Nanobody substitutions against a Cro/Cl family transcriptional regulator

The surface this nanobody covers, on a Cro/Cl family transcriptional regulator from Burkholderiales, is built from short helices and neighboring loops, with exposed leucines set among charged and polar side chains. The structures are computer models, and every effect on binding is a prediction that has not been tested experimentally.

Target sequence: MDILTYLDTKQLTRSAFASSLGVSPGLVYQWLNGLRPIAPGQCVAIERLTQGAITRRDLRSDWREIWPELAEEKV

Starting nanobody: QVQLVESGGGLVQAGGSLRLSCGASGTSISHHTMGWYRQASGKQRELVASISILGNPYYADSVKGRFTISRDNAKNTVYLQMNSLKPEDTAVYYCKALSSGYDGIDSYWGQGTQVTVSS

The predicted pose of the binder on its target:
């Protein structure tokens, strides 16, 4: 699922989510509004933090270029 | 101000199909994560499907492979194509729009549309 749906379902604030990742709430705002792409390392951290509820595929439209192995897992 | 209006609900036989629409006004849905929720009589409202601003869908396990969420930002509308309907799918279906608020999540609900699946 995307970050907004996750935060809404868990009743989490942007600030609490940012704190769990060790980033600023302003950076999370930029991610949520499409103003800055989420760095690949942060995509992995978000996937781990959320135990796969949010995946790397959810976080980047160019995930096939970054993680081509993920395309091989599904046909 | 944002307003969401659902349509396309009705009575359908098991195995049938319906397409729900959610028309938005007061904002562009291109800036919102859009979702469909449902509430059966006497139950809690549950997430059915969502679609991000990137166009990535999410589905609850109970509807995967049967339902398809889509968005048409030019028409300011989100859709839920429901196939292979079961009596368990009977509920009021709600559209929801999400955006990043000041420090929380801004959310807006539609008024709902009834879907009834007869056996």
């Amino acid at each position: 699922m995307d970050i907004l749906t996750y935060l809404d379902t868990k009743q989490l604030t942007r600030s609490a989510f940012a704190s769990s990742l060790g980033v600023s709430p302003g950076l999370v705002y930029q991610w949520l509004n499409g103003l800055r792409p989420i760095a690949p390392g942060q995509c992995v951290a978000i996937e781990r933090l959320t135990q796969g509820a949010i995946t790397r595929r959810d976080l980047r439209s160019d995930w096939r270029e970054i993680w081509p192995e993920l395309a091989e897992e599904k046909v | 101000q944002v307003q969401l209006v659902e349509s396309g609900g009705g009575l359908v036989q098991a195995g049938g199909s319906l397409r729900l629409s959610c028309g938005a006004s007061g904002t562009s849905i291109s800036h919102h994560t859009m979702g469909w929720y449902r509430q059966a009589s006497g139950k809690q409202r549950e997430l059915v499907a969502s679609i991000s601003i990137l166009g990535n869908p999410y589905y609850a396990d109970s509807v995967k492979g049967r339902f398809t969420i889509s968005r048409d930002n030019a028409k300011n509308t989100v859709y839920l194509q429901m196939n292979s309907l079961k009596p368990e799918d009977t509920a009021v279906y709600y559209c929801k729009a999400l955006s990043s608020g000041y420090d929380g999540i801004d959310s807006y609900w539609g008024q709902g549309t009834q879907v009834t699946v007869s056996s």

Numbering runs sequentially along each chain rather than following an antibody scheme. The target's first helix lies at the center of the site. The nanobody's Leu98 and Ile105 cover target Leu4, its Tyr37 and Lys96 engage target Asp8, and its Thr33 and Ser52 meet target Asp2. To one side, CDR3 hydrogen bonds to target Arg14; to the other, CDR2 reaches target Arg57 and Asp58. Each mutant is made from, and compared with, the best design so far.

Changing Ser100 to Ala in CDR3 leaves predicted binding about the same. The serine hydrogen bonds to target Arg14 and lies against Tyr29 and Leu32, whereas alanine keeps only the Leu32 contact. The nanobody's Ile105 also loses touch with target Leu4. The hydroxyl seems dispensable, perhaps because the next residues of the loop hold Arg14 through their backbone.

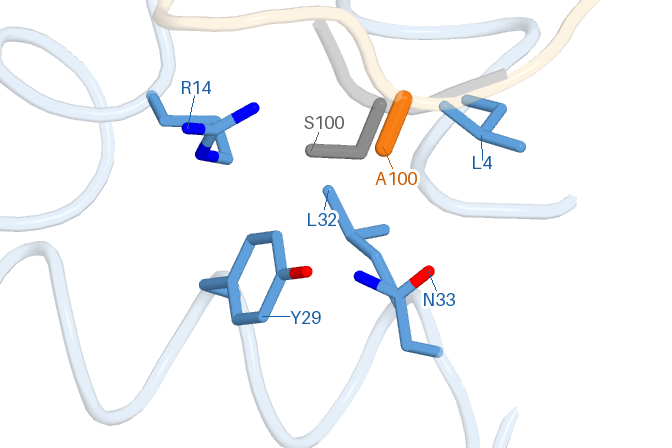
Ser100 to Ala, with the old side chain gray, the new one orange, and target residues including Arg14, Tyr29 and Leu32 blue. These views use one predicted model apiece and draw its polar contacts as dashes; the description keeps to bonds found in a majority of the models.

Tyr58 to Phe, in CDR2, also makes no appreciable difference to the ranking. Either ring rests against target Met1, a nonpolar contact that has no obvious use for the tyrosine hydroxyl.

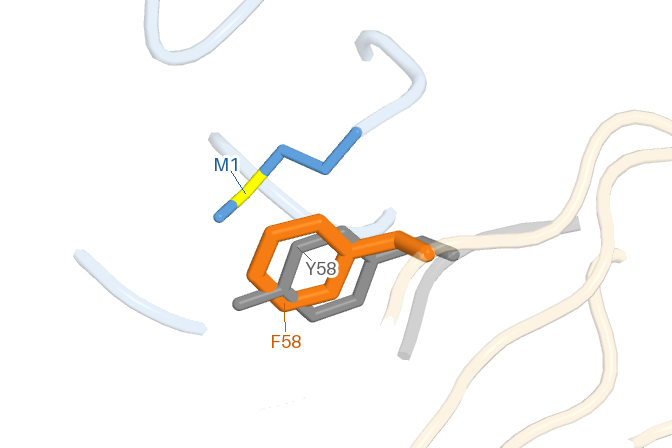
Tyr58 to Phe beside target Met1.

Pairing Thr33 to Lys in CDR1 with Tyr102 to Trp in CDR3 is predicted to weaken binding greatly. Thr33 hydrogen bonds to target Asp2 and sits against Leu4, while Tyr102 binds Arg14 through its backbone. The mutant cannot be placed reliably on the target, so its contacts are unknown. Lysine might look attractive near an aspartate, yet it may be too long for this spot; the tryptophan could also be responsible.

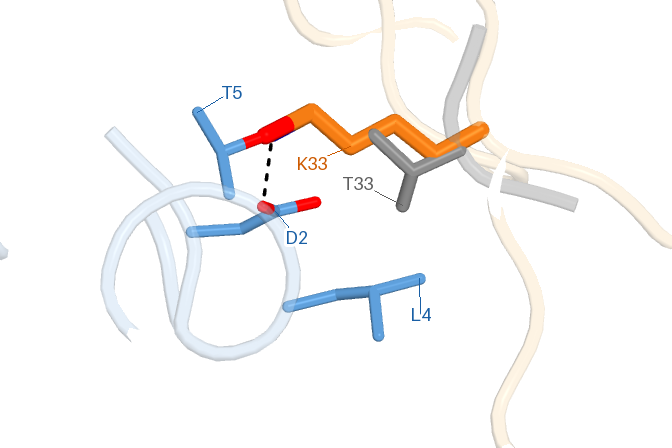
Thr33 to Lys, with target Asp2, Leu4 and Thr5.

A mutant combining Thr33 to Ser, Leu98 to Phe, Tyr102 to Phe and Asp103 to Gly ranks far worse. Ser33 keeps the hydrogen bond to target Asp2, Phe98 still covers Leu4 and Asp8, and Phe102 retains the backbone bond to Arg14. Gly103, however, gives up the aspartate's hydrogen bonds to the Arg14 backbone and to Ser15. A more flexible CDR3 or an ill-fitting ring at 98 could explain the drop, but the substitutions cannot be separated.

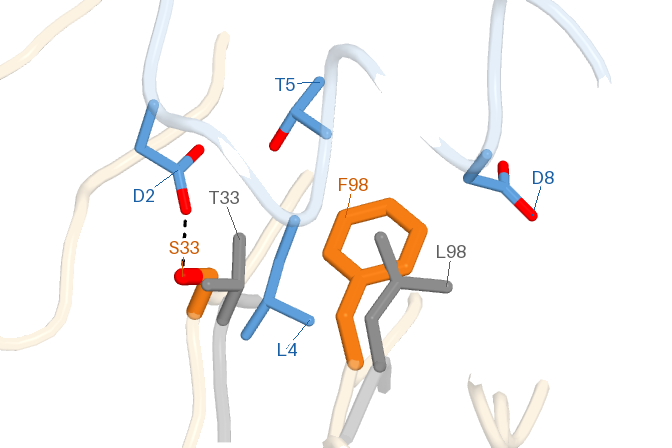
Thr33 to Ser and Leu98 to Phe, near target Asp2, Leu4 and Asp8.

On its own, Leu98 to Tyr is predicted to destabilize the complex. The ring keeps leucine's contacts with target Leu4 and Asp8 and adds Thr5, while the nanobody's Asn56 loses its bond to the backbone of target Asp58. Touching more of the helix need not mean fitting it better, and I suspect a branched aliphatic side chain suits this space more than a rigid ring.

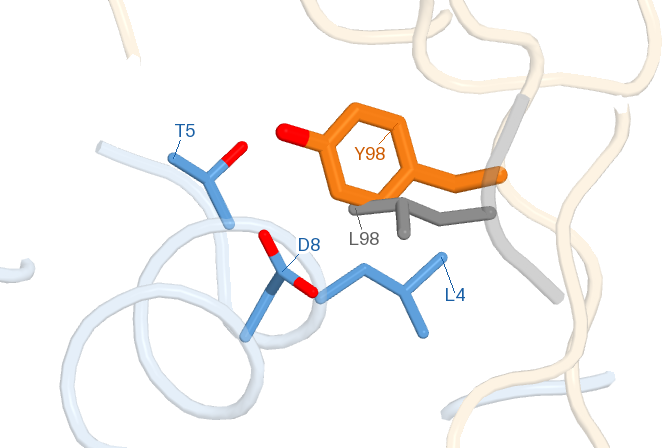
Leu98 to Tyr against target Leu4, Thr5 and Asp8.

With Asn56 to Trp in CDR2, the nanobody is predicted to bind more weakly. Asparagine hydrogen bonds to the backbone of target Arg57 and Asp58; tryptophan instead leans on Ser61. The likely cost is trading polar bonds for a large ring on a surface with little hydrophobic character.

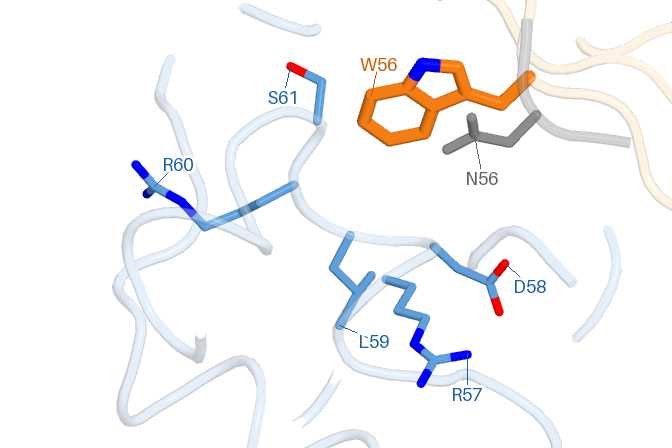
Asn56 to Trp beside the target stretch from Arg57 to Ser61.

Shortening Ile105 to Val in CDR3 has essentially no predicted effect. Valine still meets target Leu4 and Leu7 and now touches Asp8, and the nanobody's Leu98 picks up target Thr5. The smaller side chain apparently covers the leucines adequately.

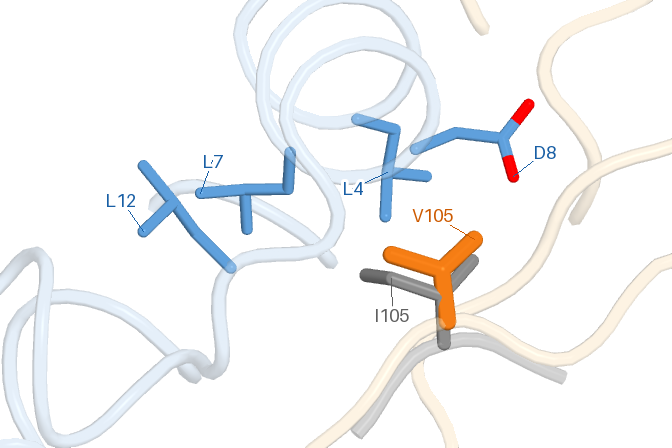
Ile105 to Val, with target Leu4, Leu7 and Asp8.

Ile53 to Lys in CDR2 is predicted to strengthen binding, and this mutant becomes the best design so far. Isoleucine only grazes target Leu32, Asn33 and Gly34, whereas lysine hydrogen bonds to the Leu32 backbone. Carbonyls near the end of a helix are good partners for an amino group, which plausibly explains the gain. It comes even though the nanobody's Asn56 lets go of target Asp58, and its Asp103 now makes only marginal contact with target Arg14.

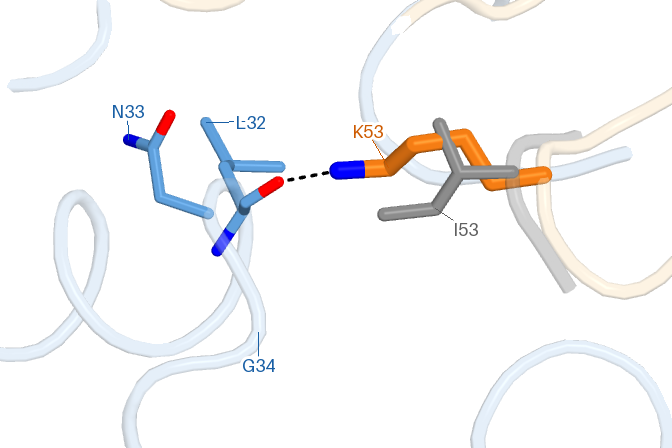
Ile53 to Lys near target Leu32, Asn33 and Gly34.

Replacing Tyr58 with Pro is predicted to impair binding severely. Proline still touches target Met1, and target Thr5 gains a contact with the nanobody's Leu98 while losing its hydrogen bond to Ser50. These modest shifts hardly account for so large a drop. Proline has no backbone NH and restricts the chain, so it may disturb the strand leaving CDR2.

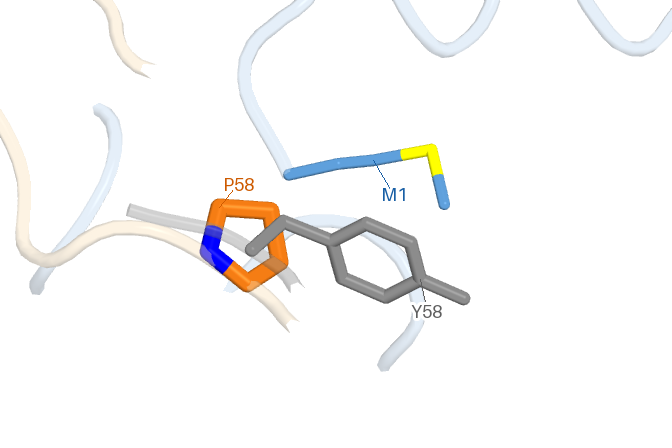
Tyr58 to Pro next to target Met1.

When Tyr58 to Pro comes with Ser100 to Asn, Gly101 to Ala and Tyr102 to Arg, the mutant ranks worse than the best design so far. Asn100 keeps the bond to target Arg14 and adds bonds to Asn33 and the Tyr29 backbone. Ala101 and Arg102 preserve their backbone bonds to Arg14, and Pro58 stays on Met1. Meanwhile the nanobody's Tyr37 and Ser50 lose their bonds to target Asp8 and Thr5. The CDR3 changes may together offset part of the proline's cost.

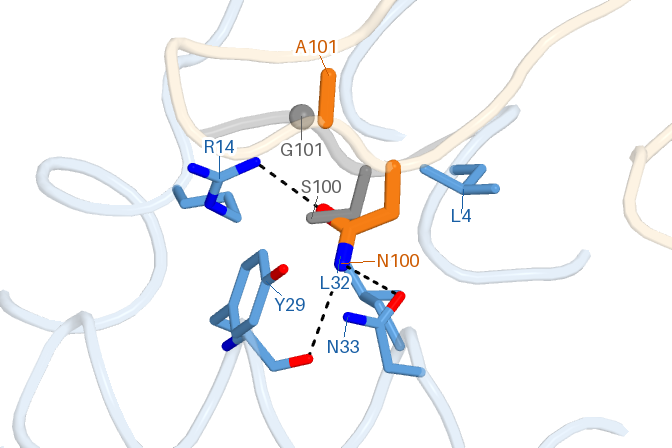
Ser100 to Asn and Gly101 to Ala, with target Arg14, Tyr29, Leu32 and Asn33.

Thr33 to Ser together with Tyr58 to Asp leaves the ranking about where it was. Ser33 packs less against target Asp2 but keeps the hydrogen bond and the Leu4 contact, and the nanobody's new aspartate still touches target Met1. Ser100 gains a bond to target Asn33, while Ser50 loses its bond to target Thr5. A ring at 58 thus seems optional here, which supports a backbone explanation for proline.

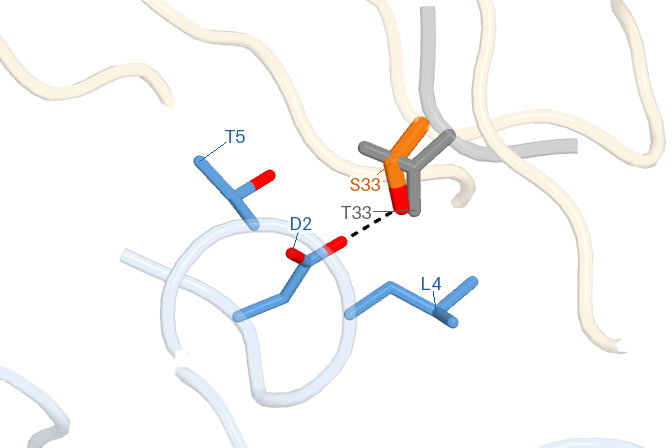
Thr33 to Ser beside target Asp2, Leu4 and Thr5.

Predicted binding is little changed by Asn56 to Ser. A hydrogen bond to the backbone of target Arg57 is exchanged for one to target Asp58, and the nanobody's Ile105 gains contact with target Asp8. Set beside the tryptophan result, this suggests that position 56 needs a polar interaction but is flexible about the partner.

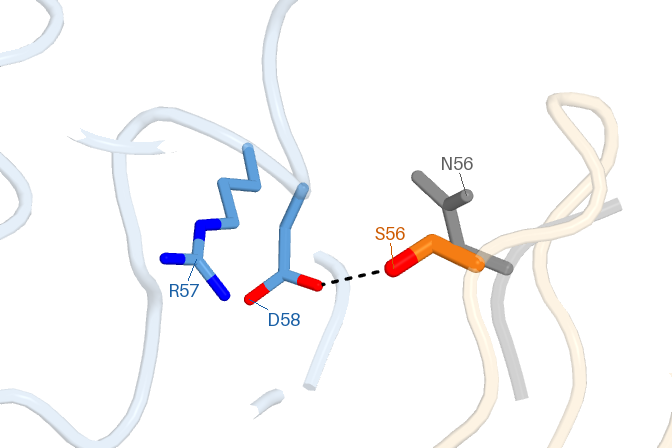
Asn56 to Ser, with target Arg57 and Asp58.

Ser50 to Lys, at the base of CDR2, is predicted to destabilize the complex sharply. Serine hydrogen bonds to target Thr5, and with lysine no dependable binding arrangement emerges. Since that bond has already been lost without a penalty, the likelier problem is a long, charged side chain crowding the first helix.

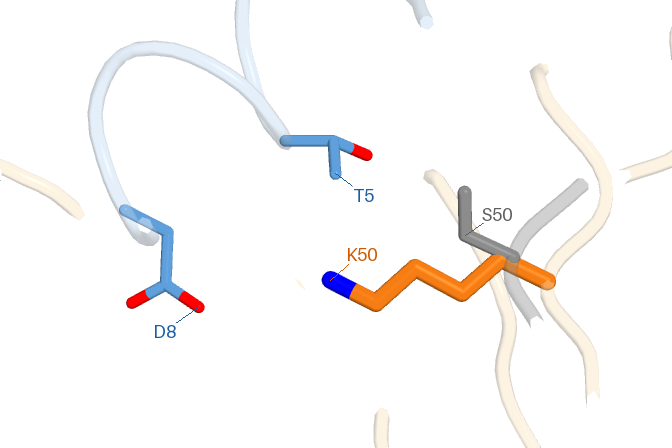
Ser50 to Lys near target Thr5 and Asp8.

The combination of Tyr58 to Asp, Ser100 to Ala, Asp103 to Arg and Ile105 to Leu ranks about level with the best design so far. The contact from position 58 to target Met1 survives, Ala100 keeps Leu32 but releases Arg14, and Arg103, like the aspartate, hardly reaches Arg14. Leu105 shifts from target Leu4 toward Asp8 while retaining Leu7. The nanobody's Tyr37 and Ser50 also lose their hydrogen bonds, so either these losses are cheap or something compensates for them.

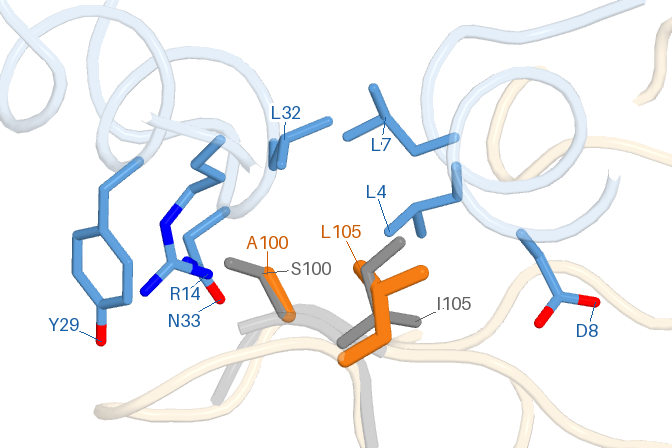
Ser100 to Ala and Ile105 to Leu, with target Leu4, Leu7, Arg14 and Leu32.

Carrying Thr33 to Ser and Asp103 to Arg, the nanobody is predicted to bind more tightly, and both substitutions pass into the best design so far. Ser33 holds target Asp2 and Leu4, while Arg103 remains at the fringe of Arg14. Ser100 gains a bond to target Asn33, and Ser50 loses its bond to target Thr5. The same shifts appeared earlier without a gain, so the contacts do not explain the improvement, and neither substitution can take sole credit.

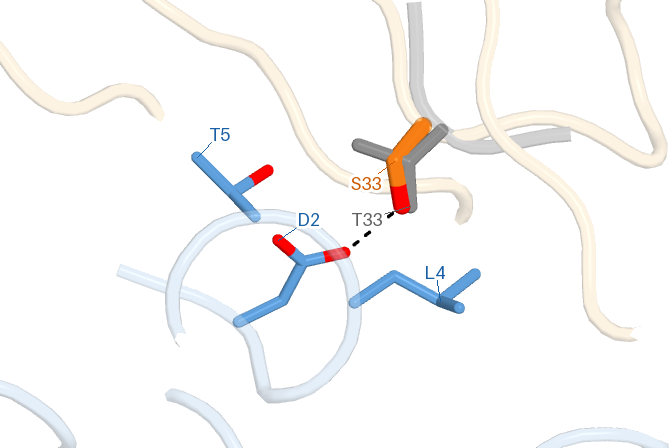
Thr33 to Ser, shown with target Asp2, Leu4 and Thr5.

Together, Ser52 to Asn, Leu98 to Ala, Ser100 to Gly and Tyr102 to Phe are predicted to weaken binding drastically. The original residues contact target Asp2, Leu4, Asp8, Arg14, Leu32 and Asn33, but the mutant's position is too uncertain to describe. Alanine could leave a gap over Leu4 and glycine could loosen CDR3, although any of the changes may contribute.

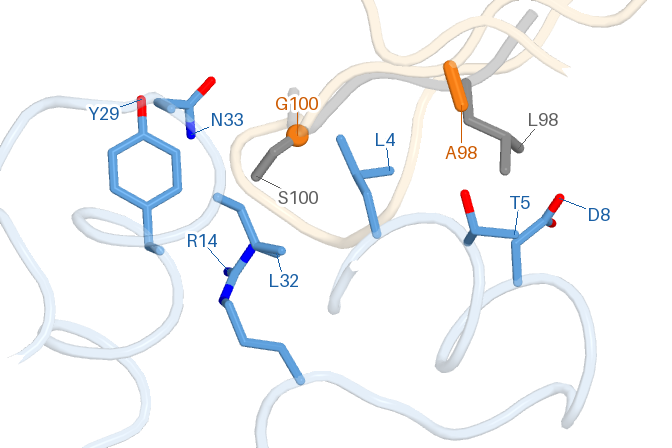
Ser100 to Gly and Leu98 to Ala, with target Leu4, Asp8, Arg14 and Leu32.

Leu54 to Arg, Asn56 to Arg, Tyr58 to Trp and Gly101 to Ser are jointly predicted to improve binding, giving a new best design so far. Where Leu54 only brushed the target, Arg54 hydrogen bonds to the backbone of target Asp58 and lies against Ser61. Arg56 trades a backbone bond to target Arg57 for a salt bridge with target Asp58, packing against both despite the like charge of Arg57. Trp58 stays on target Met1, and Ser101 keeps the backbone bond to Arg14. The arginines offer the most visible explanation, though neither is tested alone.

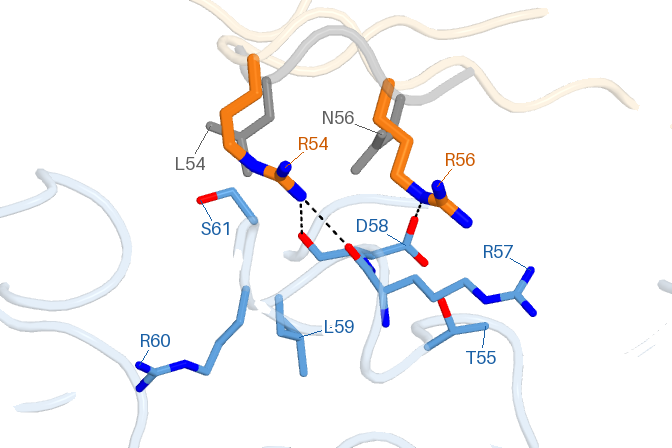
Leu54 to Arg and Asn56 to Arg, with target Arg57, Asp58 and Ser61.

This mutant is the best overall, ranking far better than the starting nanobody, and its interface is modeled with confidence. It carries Ser33, Lys53, Arg54, Arg56, Trp58, Ser101 and Arg103.

Final nanobody: QVQLVESGGGLVQAGGSLRLSCGASGTSISHHSMGWYRQASGKQRELVASISKRGRPWYADSVKGRFTISRDNAKNTVYLQMNSLKPEDTAVYYCKALSSSYRGIDSYWGQGTQVTVSS

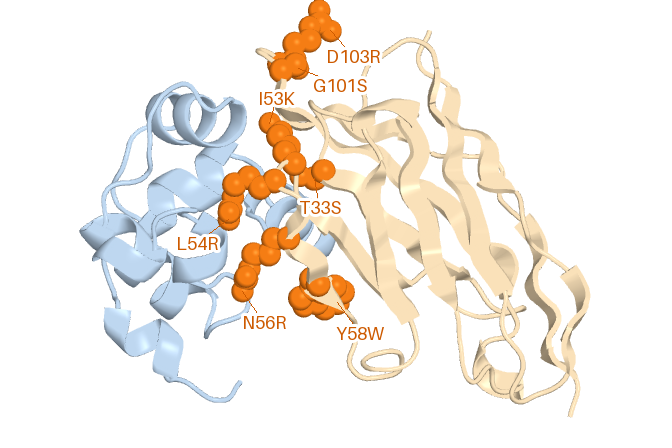
The whole final complex, with the target pale blue, the nanobody pale orange, and side chains that differ from the start as orange spheres.

The predictions favor a close fit over the target's first helix. That means leucine at nanobody position 98, an aliphatic residue at 105 over target Leu4 and Leu7, and small hydroxyl side chains at 33, 50 and 52 facing target Asp2 and Thr5. Lys96 and Tyr37 engage target Asp8, though neither is varied. CDR3 holds target Arg14 largely through its backbone, and position 100 accepts serine or alanine.

Around that core, the models favor long basic side chains with a partner in reach: Lys53 at the backbone of target Leu32, the only gain traced to a single substitution, and probably Arg54 and Arg56 at target Asp58. Nanobody position 58 accommodates several side chains against target Met1. The predictions argue against proline there, lysine at 50, tryptophan at 56 and tyrosine at 98. Lysine at 33, phenylalanine or alanine at 98, and new glycines in CDR3 also deserve caution, though they appear only alongside other changes.